# Fitting an antibody to a charged surface of AsnC

How can a binder complement a surface where acids and bases sit side by side? This largely helical site on the regulatory protein AsnC mixes glutamates and arginines with histidines and small nonpolar side chains, so a charge that attracts one residue may repel its neighbor.

Target sequence: MDDLDVRLIDLFSTEPRIGVLEASRRLGVARGTVQARLDKLVERGVVTGWGPHLSPAALGYPVTAFLTLEIRQDAGTRPEDARAGGASGHDVVGEHLARIPEVLEAHTITGAGDLFARVVAGSNADLQRVIDRVLAHPAITRSSTVIALATQVGYRALPLVRAAAT

Starting antibody Fv: VH: EVQLVESGGGLVQPGGSLRLSCAASGFTLSTGFMNWVRQAPGKGLEWVSWILFENGRKYYADSVKGRFTISRDNAKNSLSLQMNSLRDEDTAVYYCARESELDDGYFMDVWGQGTTVTVSS VL: DIQMTQSPSSVSASVGDRVTITCRASQGIKNFLAWYQQKPGKAPKFLIYAASNLHSGVPSRFSGSGSGTDFTLTISSLQPEDFATYYCLQMLQSPKTFGGGTKVEIK

Predicted structure:
């Protein structure tokens, strides 16, 4: 990833509605060059989307919590499944979590627990509702919850763009 | 108005291929699960496949694994079902269906009218 | 896979009758069950989610009950427009599975 790619990503990150024509003027390159570079960034998986950034707090979800989930090992396990390594149990719970809008992300993890999820809620009282919905799946045996008191660093990827430049 | 419209059905010989499409209007396919469900003549409903639109994860019924491919096209606000190596038992009306995003709902709330696939010599 | 056994396969009833349809899951699905109505030549129409919650616009004569493995759809006073086939669907895990259907015929 070269300096032009870095400048292109910065421009479209700060002005996402900018057109290819105006971007080419700003960057001092041909329109075809801008389009080709954007296409390559998407093809290589560097750019994963073009949507607006959203604030859960502004949408009415100011409370953030992190859940660690333990899952019954025999949940959803089928020998004939196409998945490797006997991972059916956490895939079954992953399906359940994907249906809950307040679950912003969830991961299969190592160490203590089986899944780790970031959830949001409208209040501490509402957080109990969200947790109850998460735990509604019979494959989940235990959970622990940690409430975020303050966000010191939010999710971001833009600083990595400069670090990846050659 | 929220709608799903299937297309691409038709008559095909065993071993042939068809591509079904499902176009959404009145809402954007960007998140959530989309499903294909089929119904053979005079038979019940059979779930075929789902796709999770935000990340492209997929699941297939055993009866179609390896032969059918579900895919999304966010730019066209649509999903498709590529059906290869078709068999007589694949003859059915094929519906696409949206899963509800309601907080406590696990159900398919919007269905298309269906497209008919007939596999016959 | 979770199998859904639906009974009866058909029922003949008169307008005004109480009709009961049952669905049994091969393993516990808690309340992750939906009911659908389908009329000939039409797509299925959603009725009930989470085993017992009536969808907006569905007549109050429809009700659902049950949890775990045994579920019931009840039509308290059958109307002419209720002639249809009814399906249960488990939504707990993939593959998603429908019951075999119950055809309700009006005498």
């Amino acid at each position: 990833m070269d300096d032009l790619d870095v400048r292109l990503i910065d421009l479209f990150s700060t002005e996402p509605r900018i057109g290819v024509l105006e971007a080419s003027r700003r960057l001092g390159v041909a329109r075809g060059t801008v389009q080709a570079r954007l296409d390559k960034l998407v093809e290589r998986g560097v750019v994963t989307g073009w949507g607006p950034h959203l604030s859960p707090a502004a949408l009415g979800y100011p409370v953030t919590a992190f859940l660690t989930l333990e899952i019954r090992q025999d949940a959803g396990t089928r020998p004939e499944d196409a998945r490797a390594g006997g991972a059916s149990g956490h895939d079954v719970v992953g399906e359940h979590l994907a249906r809950i809008p307040e679950v912003l992300e969830a991961h299969t993890i190592t160490g203590a627990g089986d899944l780790f999820a970031r959830v949001v809620a409208g209040s501490n009282a509402d957080l109990q509702r969200v947790i109850d919905r998460v735990l509604a799946h019979p494959a989940i045996t235990r959970s622990s919850t940690v409430i975020a008191l303050a966000t010191q660093v939010g999710y971001r990827a833009l600083p990595l763009v400069r670090a990846a430049a050659t | 108005e929220v709608q799903l419209v299937e297309s691409g059905g038709g008559l095909v010989q065993p071993g042939g291929s068809l591509r079904l499409s499902c176009a959404a209007s009145g809402f954007t396919l960007s998140t959530g699960f989309m499903n294909w469900v089929r119904q053979a003549p005079g038979k019940g409903l059979e779930w075929v496949s789902w796709i999770l639109f935000e990340n492209g994860r997929k699941y297939y019924a055993d009866s179609v694994k390896g032969r059918f491919t579900i895919s999304r096209d966010n730019a066209k606000n649509s999903l498709s079902l590529q059906m290869n190596s078709l068999r007589d038992e694949d003859t059915a009306v094929y519906y696409c269906a949206r899963e509800s995003e309601l907080d406590d709902g696990y159900f398919m709330d919007v269905w298309g009218q269906g497209t008919t696939v007939t596999v016959s010599s | 896979d979770i199998q859904m056994t639906q009974s009866p396969s058909s029922v003949s009833a008169s307008v005004g009758d109480r009709v009961t349809i049952t669905c049994r899951a091969s393993q516990g699905i808690k309340n992750f069950l939906a009911w659908y109505q389908q009329k000939p030549g039409k797509a299925p129409k959603f009725l009930i989610y989470a085993a017992s919650n009536l969808h907006s616009g569905v007549p109050s004569r429809f009700s659902g009950s049950g949890s775990g493995t045994d579920f019931t759809l009840t039509i308290s006073s059958l109307q002419p427009e209720d002639f249809a086939t009814y399906y249960c669907l488990q939504m707990l895990q993939s593959p998603k599975t429908f019951g075999g259907g119950t055809k309700v015929e009006i005498k």

Binder residues carry H: for the heavy chain or L: for the light chain, and target residues have no prefix. Numbering is sequential along each chain. However plausible they look, all structures and binding effects here are computed rather than measured. Each variant is built on, and compared with, the best design so far, called the working design.

## CDR-L3 at V92

Could you tell me whether L:Q93L improves predicted affinity? No, it holds about steady. L:Q93 rests against V92, whereas leucine only grazes V92 and H137, and neighboring L:S94 loses its backbone hydrogen bond to E95. A nonpolar side chain does not automatically fit a nonpolar neighbor better. The glutamine stays.

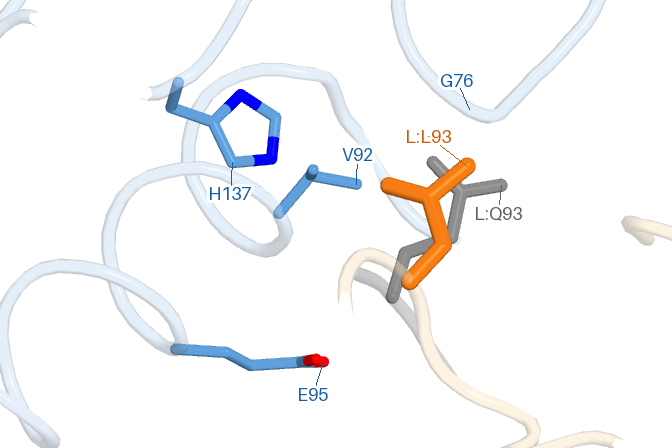
L:Q93L near V92, E95 and H137, with the old side chain gray, the new one orange and target residues blue. Only one of the repeated predictions is pictured each time, with dashes for its possible hydrogen bonds; the discussion ignores those that don't recur across predictions.

## CDR-H3 and the target's arginines

Would H:D103E + L:H55Q be a gain or a loss for modelled binding? Neither one. H:D103 forms a salt bridge with R133 but lies near acidic E102. The longer glutamate bridges to R129 instead, keeping the backbone hydrogen bond to R133, which may amount to an even trade. Neither residue at L:55, in CDR-L2, makes lasting contact. The pair is not adopted.

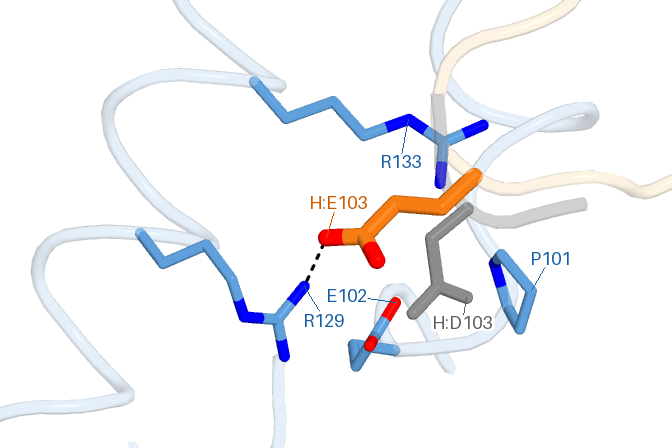
H:D103E with target residues P101, E102, R129 and R133.

Is H:E99F expected to increase affinity? No, a large decrease is expected. H:E99 pairs with the positive charge of R99, and phenylalanine replaces that carboxylate with a bulky, neutral ring. The variant cannot be placed reliably on the target, so the lost salt bridge is only a likely explanation. The glutamate stays.

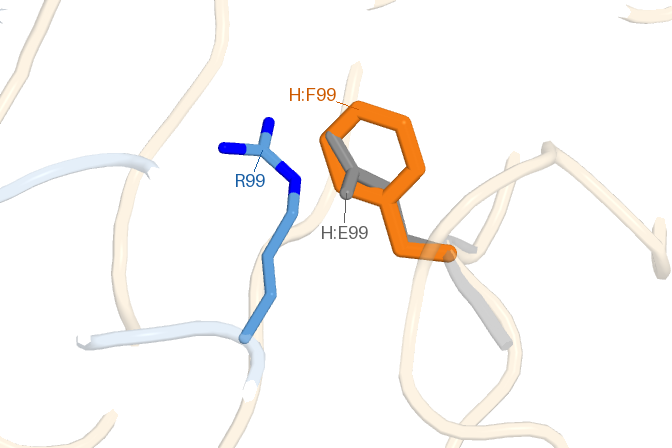
H:E99F beside R99, laid onto the earlier design's pose.

Does H:L102G + L:K30N reduce the predicted hold on the target? No, the hold becomes firmer, and this is now the working design. H:L102 merely brushes R133, while glycine makes a backbone hydrogen bond to it, perhaps because the loop bends more freely. In CDR-L1, asparagine preserves the lysine's hydrogen bond to the A136 backbone. The binder also shifts, and framework residue H:D62 gains a salt bridge with R78. Neither substitution can be credited alone.

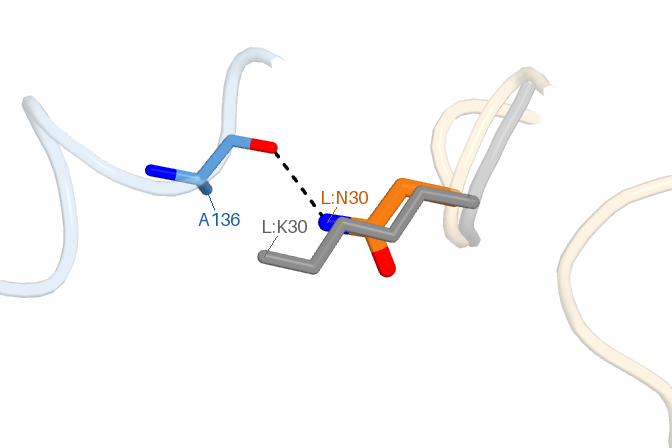
L:K30N beside target residue A136.

## Around H96 and R99

After L:F32M, is the binder predicted to attach better? No, it attaches less well in the model. The ring of L:F32, in CDR-L1, lies against both H96 and A136, but methionine only skims H96. A flexible chain seems a poor substitute for that broad face, even though H:Y59 gains packing and a hydrogen bond with R78. The ring is kept.

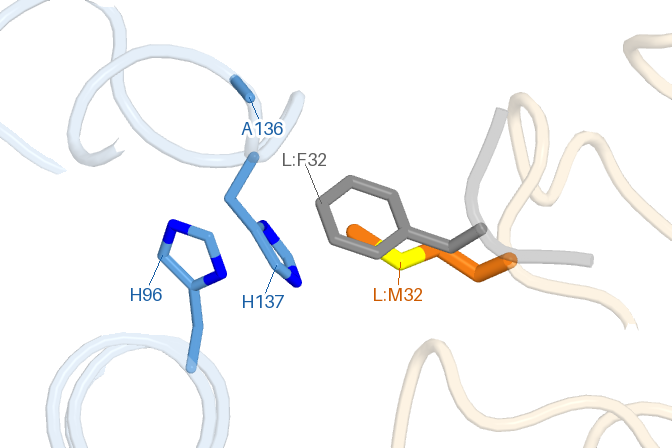
L:F32M with H96, A136 and H137.

Can you tell whether H:Y106S + L:F32L improves computed affinity? No, it drops sharply, and the pair is discarded. Two aromatic rings go at once: H:Y106, which lies along R99 from CDR-H3, and L:F32, which covers H96 and A136. Smaller side chains plausibly leave gaps, but no dependable complex emerges, and the loss cannot be divided between them.

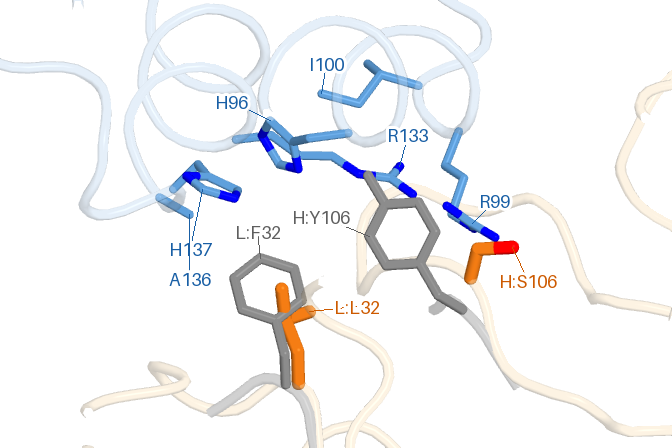
H:Y106S + L:F32L laid onto the earlier design's pose, near H96, R99, R133 and A136.

Would L:K96L be a predicted gain or loss for binding? A gain. This CDR-L3 lysine forms a salt bridge with E95 but also brings its positive charge close to R99. Leucine touches both only lightly. Relief from repulsion, or from the cost of stripping water off a charge, may outweigh losing both that bridge and one between H:R57 and D91. Leucine joins the working design.

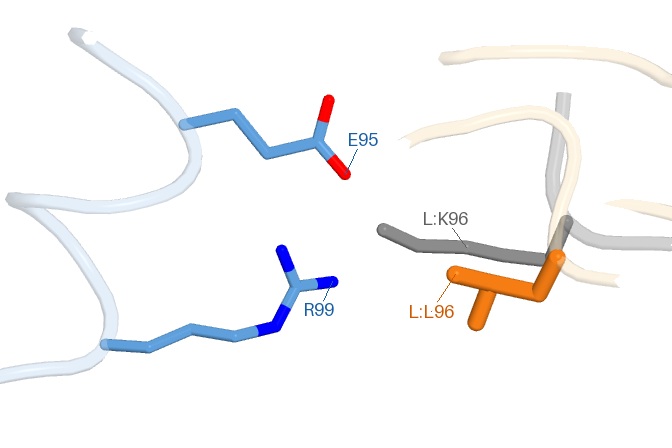
L:K96L with E95 and R99.

## Along A98 to E102

Is H:E101M + L:Q93L expected to raise affinity? No, a decrease is expected. In CDR-H3, methionine settles against P101 and R133, where glutamate scarcely reaches P101, and H:R57 gains a salt bridge with E95. Leucine keeps the V92 contact but loses the hydrogen bond that L:Q93 now makes to H137, and the L:S94 backbone again lets go of E95. Those polar losses may matter, although L:Q93L alone is neutral in the starting design, so the cause is uncertain. Neither is kept.

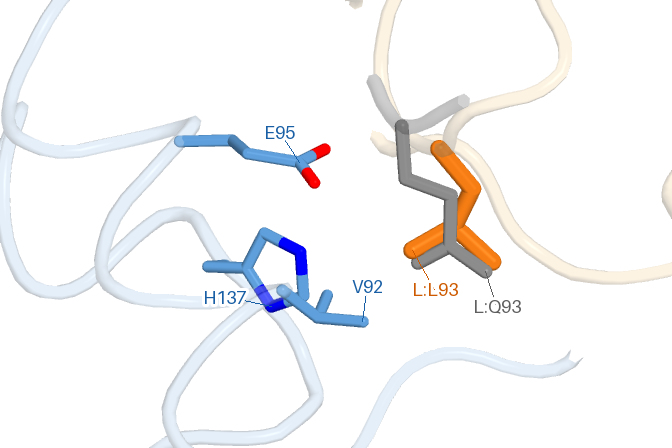
L:Q93L with V92, E95 and H137.

Does H:F33Q + H:D103W loosen the modelled hold? Yes, greatly. H:F33, in CDR-H1, sits against A98 and R99, while H:D103 now bridges to R129. The pair removes a packing ring and replaces a small acid with a large indole. Either could be damaging, and no trustworthy bound structure is available to separate them. The working design is unchanged.

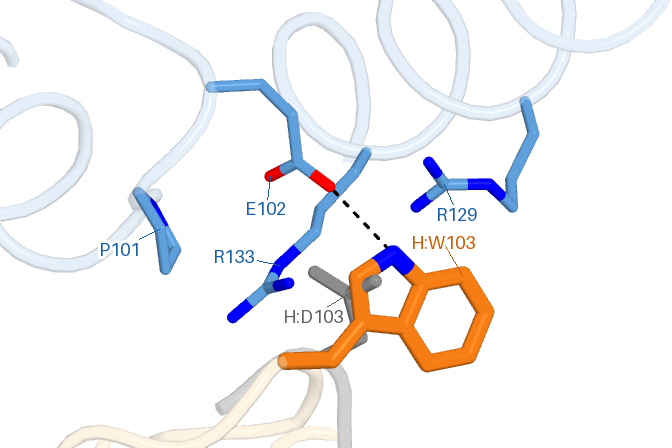
H:D103W with target residues P101, E102, R129 and R133.

## CDR-L1 at the A136 backbone

Could you say whether the binder is predicted to attach better after L:N30M? No, far less well. L:N30 hydrogen-bonds to the backbone of A136, and methionine has no side-chain donor to take over. That is a reasonable explanation, though the variant's position on the target is unresolved. Asparagine stays.

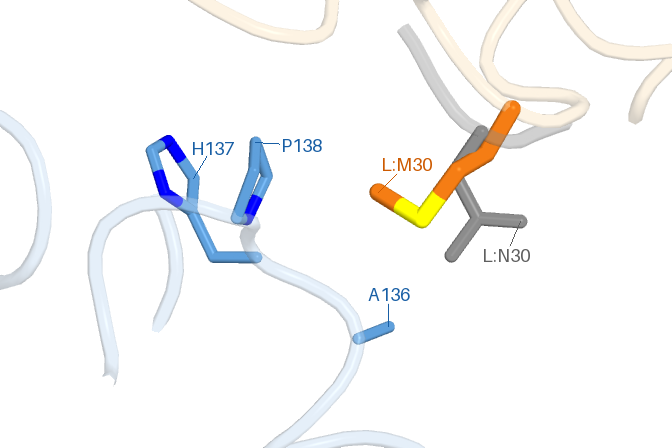
L:N30M with A136, H137 and P138.

Does L:N30I improve predicted affinity? No, it falls steeply, and asparagine stays again. Branched, nonpolar isoleucine cannot supply the A136 hydrogen bond either, and it too yields no reliable complex. Since both lysine and asparagine make that bond, this position appears to need a donor.

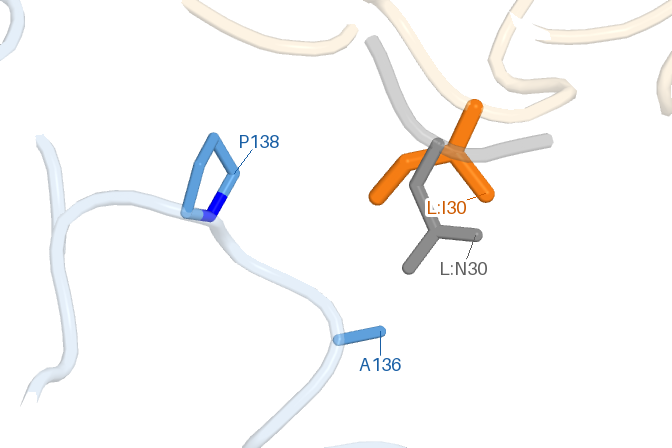
L:N30I with A136 and P138.

## The helix bearing R129, R133 and A136

Would H:D103E + H:Y106Q be a gain or a loss for computed binding? A gain, and both enter the working design. Glutamate keeps the R129 salt bridge and adds a hydrogen bond to Y61 and a backbone one to R133, though it remains near E102. Glutamine gives up the tyrosine's hydrogen bonds to H96 but still lies along R99, so a ring seems dispensable here. Because H:D103E also appears in an earlier neutral pair, the benefit may depend on its partner or on the changed surroundings.

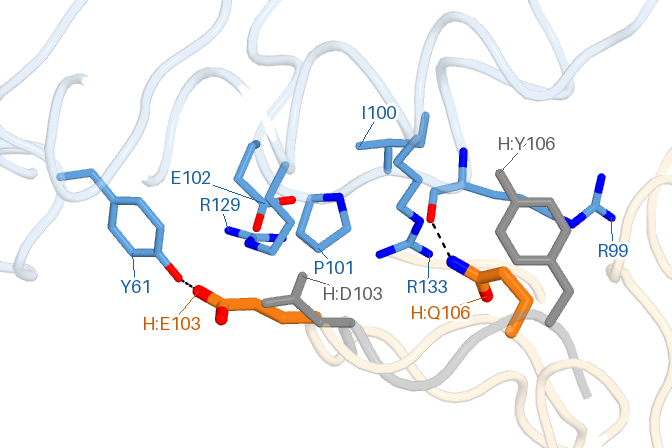
H:D103E + H:Y106Q with target residues Y61, R99, E102, R129 and R133.

Is H:R57P + H:G102E predicted to weaken the hold? Yes, the hold is reduced, and the pair is dropped. Proline in CDR-H2 loses the arginine's faint contact with D91. Glutamate retains the glycine's backbone hydrogen bond to R133, and L:D1 gains a salt bridge with R78. These contacts do not readily explain the loss, although both substitutions restrict backbone freedom.

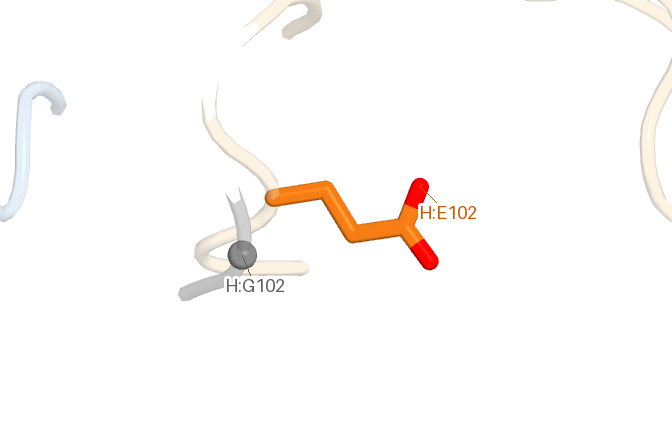
H:G102E, with no target residue close enough to be drawn.

Should we expect L:F32V to increase affinity? No, a large decrease is expected. Short, branched valine loses the ring's contacts with H96 and A136, and both H:G102 and H:E103 lose their backbone hydrogen bonds to R133. Together with the methionine and leucine variants, this suggests that the ring's breadth helps seat the binder. Phenylalanine remains.

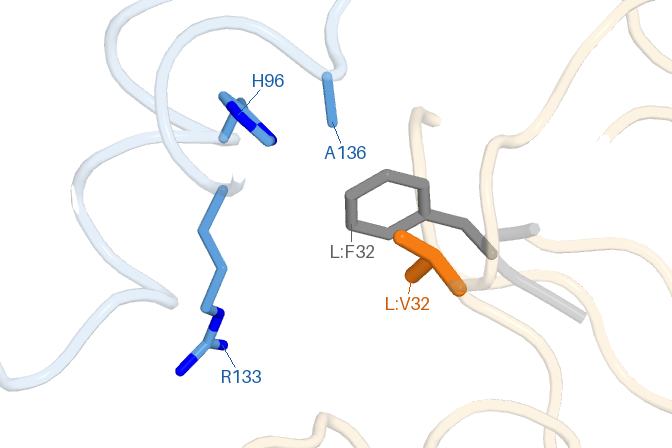
L:F32V with H96, R133 and A136.

After H:G105Q, does the modelled binder attach better than before? Yes, and the substitution is carried forward. Like glycine, glutamine only brushes R133, so its own contact explains little. Elsewhere, H:D104 gains packing and a salt bridge with R129, and H:F33 meets E95, while H:G102 and H:E103 lose their backbone bonds to R133. The benefit may come indirectly, from a rearranged CDR-H3.

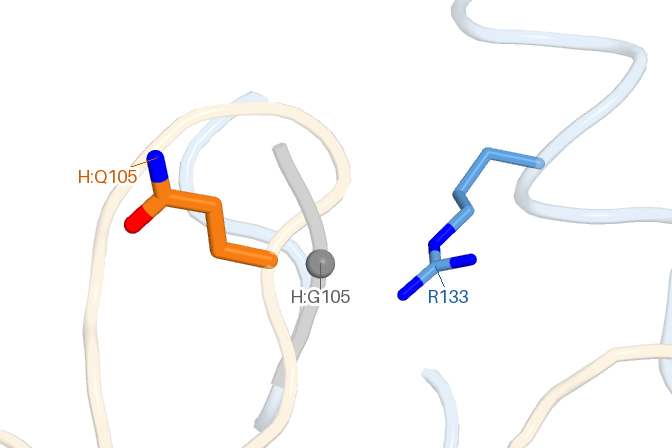
H:G105Q beside R133.

## The acids E95 and E102

Could you tell me whether H:E103Q + L:S94E improves predicted affinity? No, it drops markedly, and neither is kept. H:Q103 hydrogen-bonds to Y61 and E102, avoiding repulsion from the latter but giving up the R129 salt bridge. L:E94 gains a bridge to R99, yet replaces serine's hydrogen bonds to E95 with a like charge. Packing is lost between H:F33 and E95 and between L:Q93 and V92, and gained between H:D104 and R133 and between L:N30 and A136. Either substitution could account for the decline.

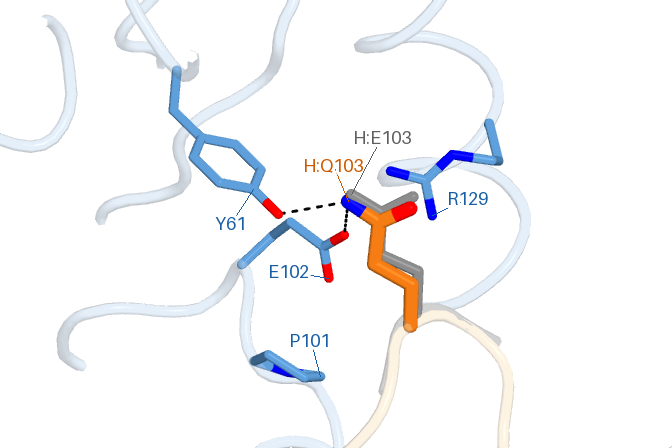
H:E103Q with target residues Y61, P101, E102 and R129.

## The whole interface

The best design carries H:L102G + H:D103E + H:G105Q + H:Y106Q + L:K30N + L:K96L. It is predicted to bind far better than the starting Fv, and its interface is modelled with confidence.

Final sequence: VH: EVQLVESGGGLVQPGGSLRLSCAASGFTLSTGFMNWVRQAPGKGLEWVSWILFENGRKYYADSVKGRFTISRDNAKNSLSLQMNSLRDEDTAVYYCARESEGEDQQFMDVWGQGTTVTVSS VL: DIQMTQSPSSVSASVGDRVTITCRASQGINNFLAWYQQKPGKAPKFLIYAASNLHSGVPSRFSGSGSGTDFTLTISSLQPEDFATYYCLQMLQSPLTFGGGTKVEIK

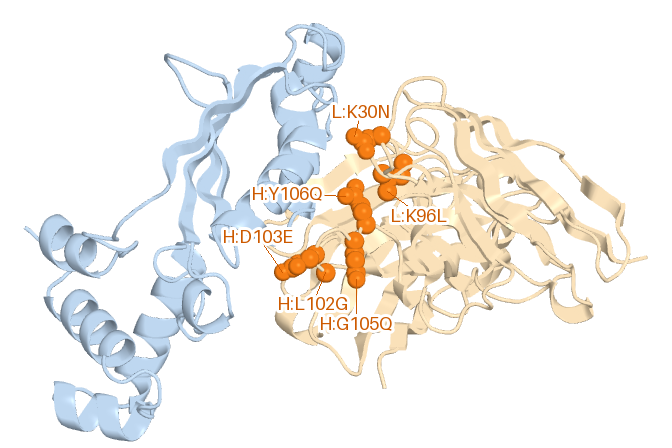
The final complex, with the target pale blue, the binder pale orange and side chains that differ from the start as orange spheres.

The predictions favor acids facing the target's arginines: H:E99 at R99, and H:E103 and H:D104 at R129. They favor neutral partners around E95, with hydrogen bonds from L:S94, aromatic packing from H:F33 and H:W50, and leucine rather than lysine at L:96. Toward A136 and H137, the preferred arrangement has a ring at L:32 and a hydrogen-bond donor at L:30, supported by L:L92 packing and the L:Q93 amide. In CDR-H3, glutamine is favored at H:105, while glycine at H:102, glutamate at H:103 and glutamine at H:106 are supported only as members of pairs.

The modelled results argue against shrinking L:F32, making L:N30 nonpolar or trading H:E99 for a bulky ring. They also suggest caution with any charge near both E95 and R99, where a salt bridge to one can bring repulsion from the other.